The target is a type II toxin-antitoxin system RelE/ParE family toxin from Methylocystis sp. MJC1.

Target sequence: MSDHKLRLFWSPESEADLLDIWGEGARRFSTEIADTHLRDIHAAANRLIEHPFLSRQRDELRPGVRSIVVYPTVLFCRVAVDAVEVVRVLDGRRDLPTVFSTES

Starting nanobody, numbered sequentially along the chain: EVQLVESGGGLVQPGGSLRLSCAASDYSISDFTVGWYRQAPGKGREFVAAISRLGGTKYADSVKGRFTISRDNSKNTVYLQMNSLRAEDTAVYYCAALDTDDGFKAYWGQGTQVTVSS

Predicted structure:
Amino acid sequence: MSDHKLRLFWSPESEADLLDIWGEGARRFSTEIADTHLRDIHAAANRLIEHPFLSRQRDELRPGVRSIVVYPTVLFCRVAVDAVEVVRVLDGRRDLPTVFSTES
Amino acid sequence: EVQLVESGGGLVQPGGSLRLSCAASDYSISDFTVGWYRQAPGKGREFVAAISRLGGTKYADSVKGRFTISRDNSKNTVYLQMNSLRAEDTAVYYCAALDTDDGFKAYWGQGTQVTVSS
Repeated sequence: MSDHKLRLFWSPESEADLLDIWGEGARRFSTEIADTHLRDIHAAANRLIEHPFLSRQRDELRPGVRSIVVYPTVLFCRVAVDAVEVVRVLDGRRDLPTVFSTES
Repeated sequence: EVQLVESGGGLVQPGGSLRLSCAASDYSISDFTVGWYRQAPGKGREFVAAISRLGGTKYADSVKGRFTISRDNSKNTVYLQMNSLRAEDTAVYYCAALDTDDGFKAYWGQGTQVTVSS
């Protein structure tokens, strides 16, 4: 399995999510804490390109969506033939069904 | 290290317009995903608009149809055109830039004040 590796892509929405998470963490706590959380999110995403089935299937939110927790956030992705595409990164205490039902 | 500089803030009457600018020192800003955020006194920082490296745009619902984010590569600048301004748009506006290719680095400007009042 070491010679089969998916590419990692971040959707525009997920990049906006990352900026928002980072900015709120920097404001509330510190840039150091915010940077650490951003690195933790990135590390989780990289584990998914090695082991995509670590993510949990979340078809109830949107067909084909999977998730992995990076407390307190949840990374949402799709696994395509050649890539893991991160579609959202959201605070896990939000009303997730409502968020996905209003998003495209 | 990337340094972001916002400009173009000021005092404007309701219904007026302003154009904010975000520039990066010594780097091509077109290589980043860039967002605009705002923070009113006593409130949390809120997403306003973003432009991806490939030019895709996203807007907060509260500004759709009034604000436009864009790039001008000849000036190494990302703009936020704000039309039909309202009192609730009063805030400090910050640009932020994100590099998702390597290291996951984010950068924050110092902010520019926008005040909408009679």

All structures and effects on binding described here are computed, and none has been measured.

## Variant 1: Ser52Thr

Ser52, in the binder's CDR2, rests against Pro12 on a target helix. With Ser52Thr, the binder is predicted to bind more tightly, and this variant becomes the baseline. Threonine keeps the contact and also reaches the target's Ala16, while the binder's Leu98 gains contact with the target's Leu38. The added methyl group probably fills a little more space against these small nonpolar residues.

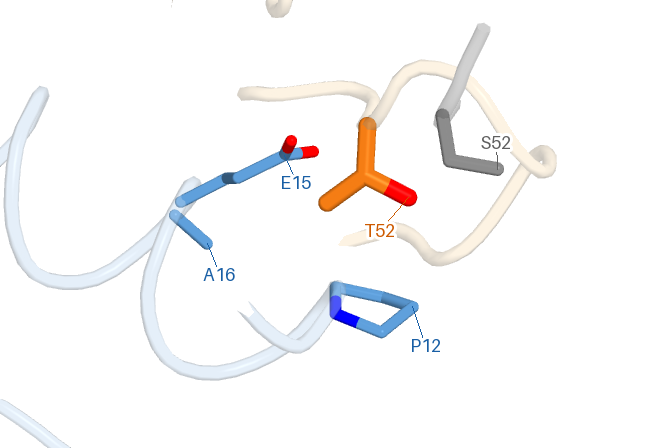
Ser52Thr beside the target's Pro12, Glu15 and Ala16, with the old side chain in gray, the new one in orange and target residues in blue. The close-ups each come from a single predicted structure, whose polar contacts are dashed; the text counts only contacts that most of the models share.

## Variant 2: Leu54Asp

Leu54, also in CDR2, lies against the target's Pro12. For Leu54Asp, predicted binding stays about the same, and the baseline is unchanged. Aspartate touches the same proline, which suggests that this contact does not require a hydrophobic side chain.

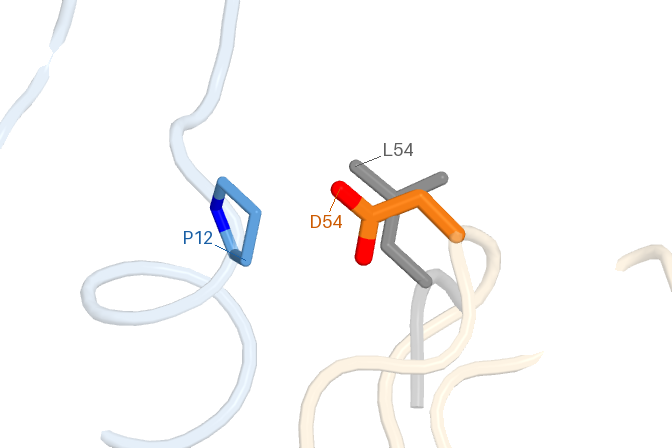
Leu54Asp beside the target's Pro12.

## Variant 3: Phe104Ile

Phe104, in CDR3, sits against a largely hydrophobic patch formed by the target's Trp10, Leu18, Leu38 and His42. When Phe104Ile is modeled, it appears to enhance binding, and it is carried forward. Isoleucine retains these partners and adds the target's Ile41, although the binder's Leu98 loses its contact with Leu38. A compact, branched side chain may fit the patch better than a flat ring.

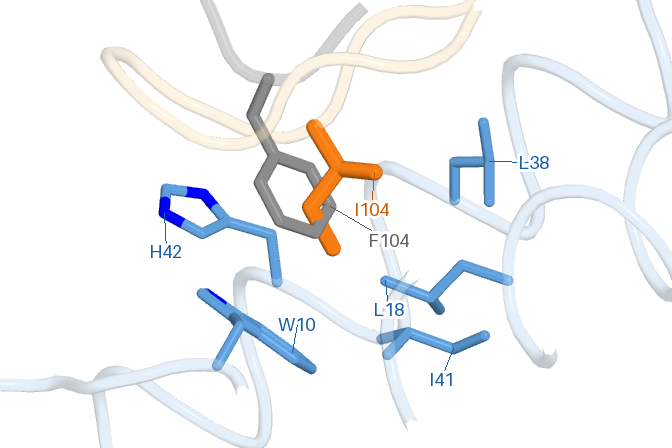
Phe104Ile among the target's Trp10, Leu18, Leu38, Ile41 and His42.

## Variant 4: Val34Met

Val34, in CDR1, only grazes the target's Leu19. The predicted result of Val34Met is a setback, and valine stays. Methionine is just as marginal a contact, but its surroundings shift: the binder's Tyr37 and Arg45 gain contacts with the target's Leu19 and Trp22, respectively, while its Ala106 loses Trp22 and its Trp108 loses Gly23. This position usually faces the nanobody core, so a longer side chain may disturb the binding surface from within.

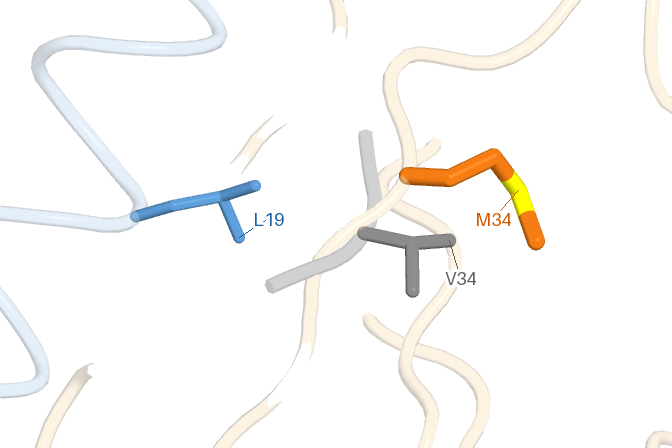
Val34Met near the target's Leu19.

## Variant 5: Asp31Ile, Leu54Asp, Lys58Arg and Asp101Glu

These replacements span all three CDRs. In the baseline, Leu54 touches the target's Pro12, while Asp31, Lys58 and Asp101 have no consistent partner. Carrying all four, the modeled complex appears more stable, and it becomes the new baseline.

Arg58 hydrogen-bonds to the backbone of the target's Glu13, lies against Ala16 and forms a salt bridge with Asp17, despite the nearby positive charge of the target's Arg88. The binder's Asp54 keeps the proline contact, and its Ile31 and Glu101 remain unengaged. Arginine's broad guanidinium group, able to serve several acceptors at once, is a plausible source of the gain, but no variant isolates it.

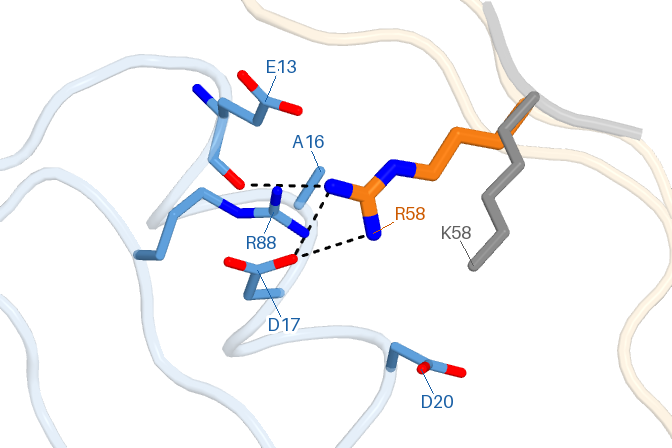
Lys58Arg with the target's Glu13, Ala16, Asp17, Asp20 and Arg88.

## Variant 6: Thr33His, Thr52Val, Thr100Asn and Gly103Leu

In CDR1, Thr33 rests on the target's Glu15, Ala16 and Leu19, and in CDR2, Thr52 meets its Pro12. In CDR3, Thr100 contacts the target's Trp10 and hydrogen-bonds to its Glu15, while Gly103 brushes its His42. With these four replacements, the binder is predicted to bind far less tightly, and none is kept. No reliable binding arrangement emerges. Crowding around the target's Glu15 is a possible cause, but this variant cannot separate the individual effects.

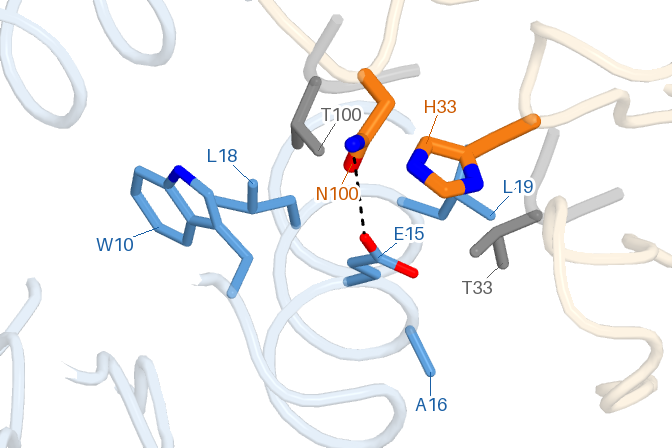
Thr33His and Thr100Asn with the target's Trp10, Glu15, Ala16, Leu18 and Leu19.

## Variant 7: Val34Met on the current baseline

Val34 still makes only glancing contact with the target's Leu19. For Val34Met in this setting, predicted binding goes down, and valine is retained. Methionine again adds no real contact. The binder's Thr33 and Tyr37 gain interactions, but its Thr33, Ile104 and Ala106 lose the target's Ala16, Ile41 and Trp22, respectively. The last of these losses occurs on both baselines, consistent with an indirect disturbance of CDR3.

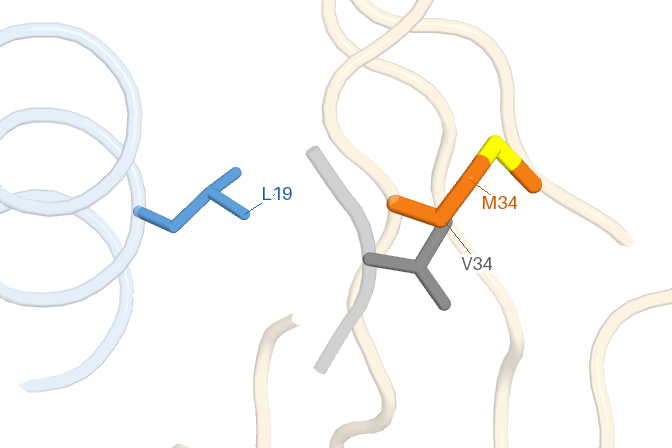
Val34Met on the current baseline, near the target's Leu19.

## Variant 8: Ile104Gly

The binder's Ile104 contacts the target's Trp10, Leu18, Leu38, Ile41 and His42. In the model, Ile104Gly appears to impair binding severely, and it is discarded. Glycine keeps only a faint contact with Leu38, and the binder's Arg58 loses its hydrogen bond to the target's Glu13 backbone. Removing the side chain probably leaves the hydrophobic patch unfilled and loosens the wider interface.

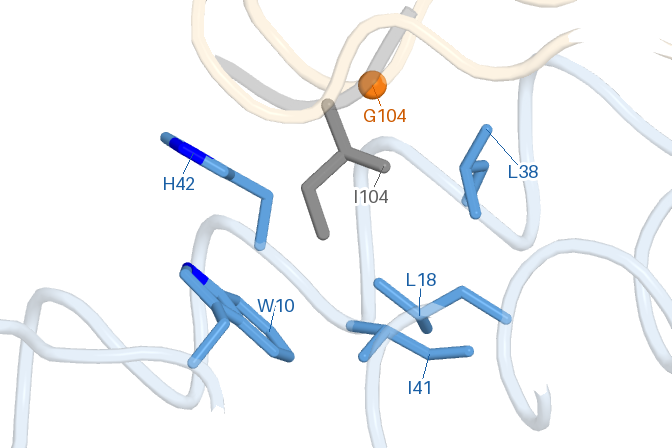
Ile104Gly among the target's Trp10, Leu18, Leu38, Ile41 and His42.

## Variant 9: Arg53Tyr, Ala96His, Thr100Tyr and Tyr107Val

Arg53, in CDR2, forms a salt bridge with the target's Glu15, to which Thr100 hydrogen-bonds while touching the target's Trp10. In CDR3, Ala96 lightly contacts the target's Leu19 and Trp22, and Tyr107 skims the same tryptophan. Together, the replacements are a large predicted setback, and the baseline stands. The model finds no dependable placement for the binder. Replacing both partners of Glu15 with bulky rings may contribute, although no single change can be blamed.

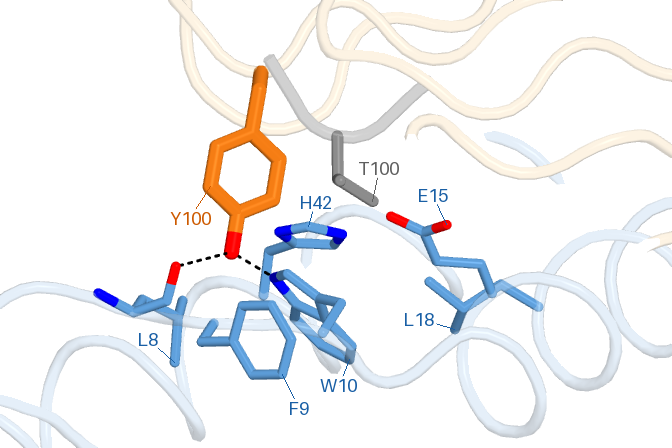
Thr100Tyr near the target's Trp10, Glu15, Leu18 and His42.

## Variant 10: Thr33Tyr

The binder's Thr33 lies against the target helix at Glu15, Ala16 and Leu19. Carrying Thr33Tyr, the modeled complex appears much less stable than the baseline, which is retained. Tyrosine keeps Glu15 and Leu19 but loses Ala16. The binder's Thr52 and Asp54 both leave the target's Pro12, while its Arg45 and Glu46 now meet the target's Arg27. The large ring seems to push the binder into a different seating, at the expense of CDR2.

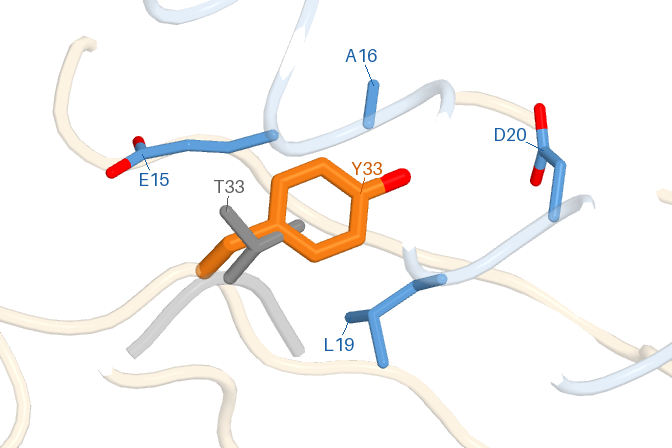
Thr33Tyr against the target's Glu15, Ala16, Leu19 and Asp20.

## Variant 11: Ala97Gly

Ala97, at the base of CDR3, has only a slight contact with the target's Leu19. With Ala97Gly, the binder is predicted to bind about as tightly, and the baseline keeps alanine. Glycine has no consistent target partner, so the lost methyl group apparently contributes little.

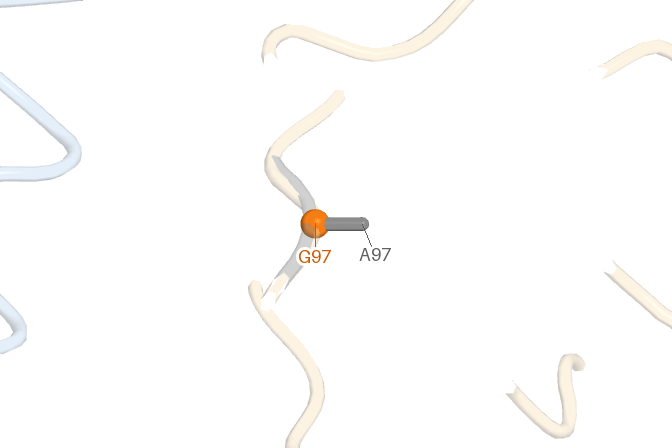
Ala97Gly, with no target residue close enough to be drawn.

## Variant 12: Ile104Trp

The binder's Ile104 covers the patch of Trp10, Leu18, Leu38, Ile41 and His42 on the target. For Ile104Trp, predicted binding falls sharply, and isoleucine stays. Tryptophan hydrogen-bonds to the target's His42 and, through its backbone, to Arg39, but it no longer reaches Ile41. The binder's Thr33 and Tyr37 also lose the target's Ala16 and Gly23, respectively. The indole is probably too large to settle into the patch, and new hydrogen bonds do not appear to compensate.

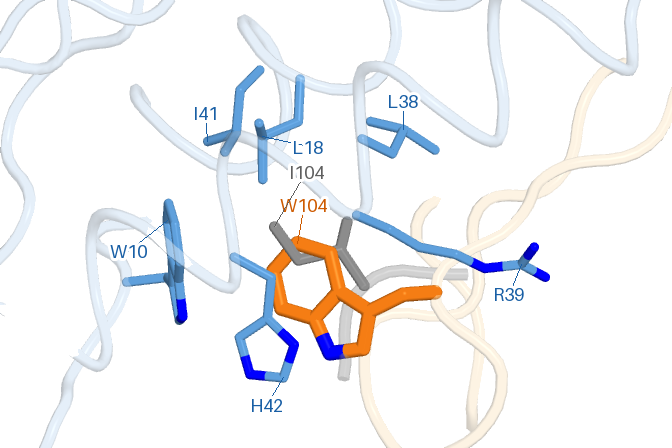
Ile104Trp among the target's Trp10, Leu18, Leu38, Arg39, Ile41 and His42.

## Variant 13: Leu98Ser

Leu98, in CDR3, nestles against the target's Glu15, Leu18 and Leu19. When Leu98Ser is modeled, it appears to weaken binding greatly, and it is not adopted. No credible bound structure results. A small polar side chain presumably cannot cover the two target leucines.

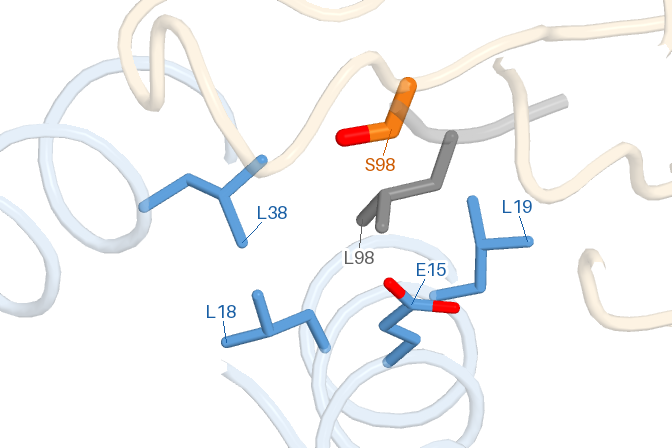
Leu98Ser near the target's Glu15, Leu18, Leu19 and Leu38.

## Variant 14: Leu98Lys

The same leucine, lying on the target's Glu15, Leu18 and Leu19, is here exchanged for a long, positive side chain. The prediction for Leu98Lys is a major setback, and leucine remains. The binder again cannot be placed with confidence. Although lysine might pair with Glu15, burying a charge against leucines is costly. Taken with the serine variant, this suggests that the position needs nonpolar bulk.

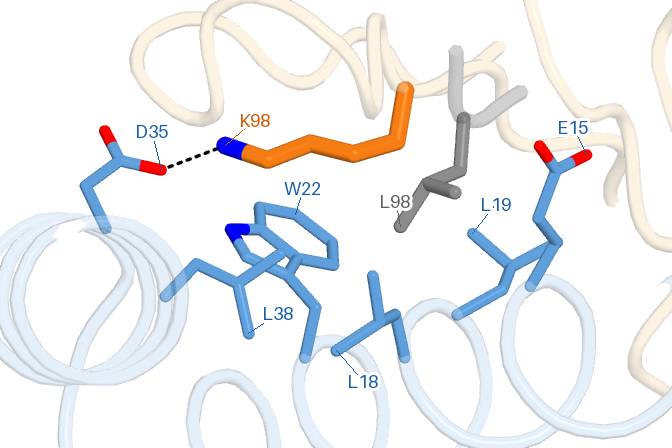
Leu98Lys near the target's Glu15, Leu18, Leu19, Trp22, Asp35 and Leu38.

## Variant 15: Thr33His

The binder's Thr33, which touches the target's Glu15, Ala16 and Leu19, is now changed to histidine alone. Carrying Thr33His, the complex is predicted to be far less stable, and the baseline is unchanged. No trustworthy arrangement is found. As with tyrosine, a ring seems too bulky this close to the helix. This replacement could by itself account for the outcome of variant 6, leaving the effects of its three companions unknown.

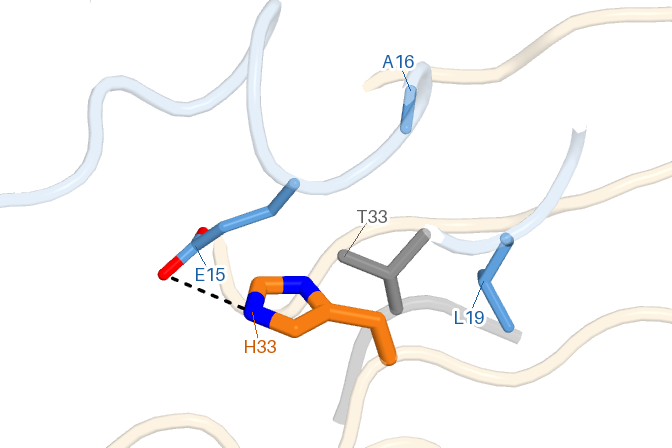
Thr33His against the target's Glu15, Ala16 and Leu19.

## Variant 16: Arg53Gln

The binder's Arg53 lies along the target's Glu15 and forms a salt bridge with it. With Arg53Gln, the binder is expected to bind much less tightly, and arginine is kept. Glutamine scarcely reaches the glutamate, and the binder's Ile104 and Ala106 lose the target's Ile41 and Trp22, respectively. A new salt bridge between the binder's Arg58 and the target's Asp20 does not make up the difference. Arginine's charge and reach both probably matter.

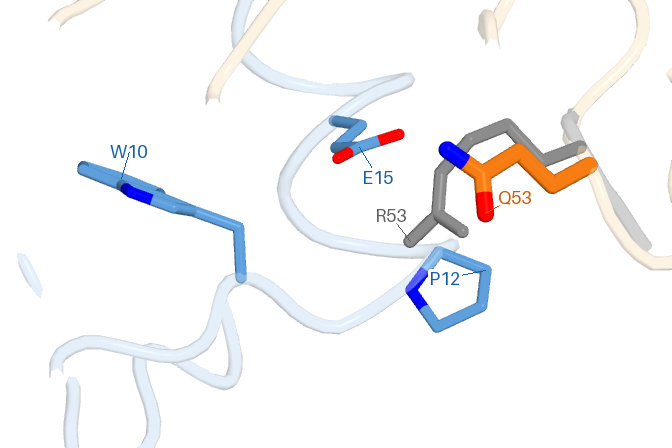
Arg53Gln near the target's Trp10, Pro12 and Glu15.

## The resulting design and the target's preferences

The best design is variant 5, which carries Asp31Ile, Ser52Thr, Leu54Asp, Lys58Arg, Asp101Glu and Phe104Ile. Its interface is modeled with confidence, and its predicted binding is far better than that of the starting nanobody.

Final sequence: EVQLVESGGGLVQPGGSLRLSCAASDYSISIFTVGWYRQAPGKGREFVAAITRDGGTRYADSVKGRFTISRDNSKNTVYLQMNSLRAEDTAVYYCAALDTEDGIKAYWGQGTQVTVSS

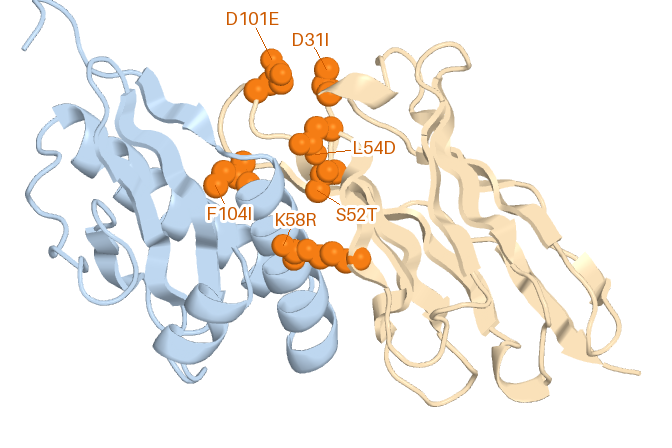
The final complex, with the target in pale blue, the binder in pale orange and side chains that differ from the start as orange spheres.

The predictions favor a binder that covers the target's hydrophobic surface with medium-sized aliphatic side chains: leucine at binder position 98 against Leu18 and Leu19, and isoleucine at 104 in the patch between Trp10 and Ile41. Along the neighboring helix face, they favor compact threonines at binder positions 33 and 52. The binder's Tyr37, Ala106 and Trp108 extend the interface around the target's Trp22 and Gly23, although they are never varied.

The favored polar contacts center on the target's Glu15, which pairs with the binder's Arg53 and accepts a hydrogen bond from its Thr100. Arginine at binder position 58 suits the target's Asp17 and Glu13 backbone, though its separate contribution is untested. Binder positions 54 and 97 tolerate the replacements tried. The predictions disfavor rings at 33, methionine at 34, loss of the charge at 53, polar or charged residues at 98, and either glycine or tryptophan at 104.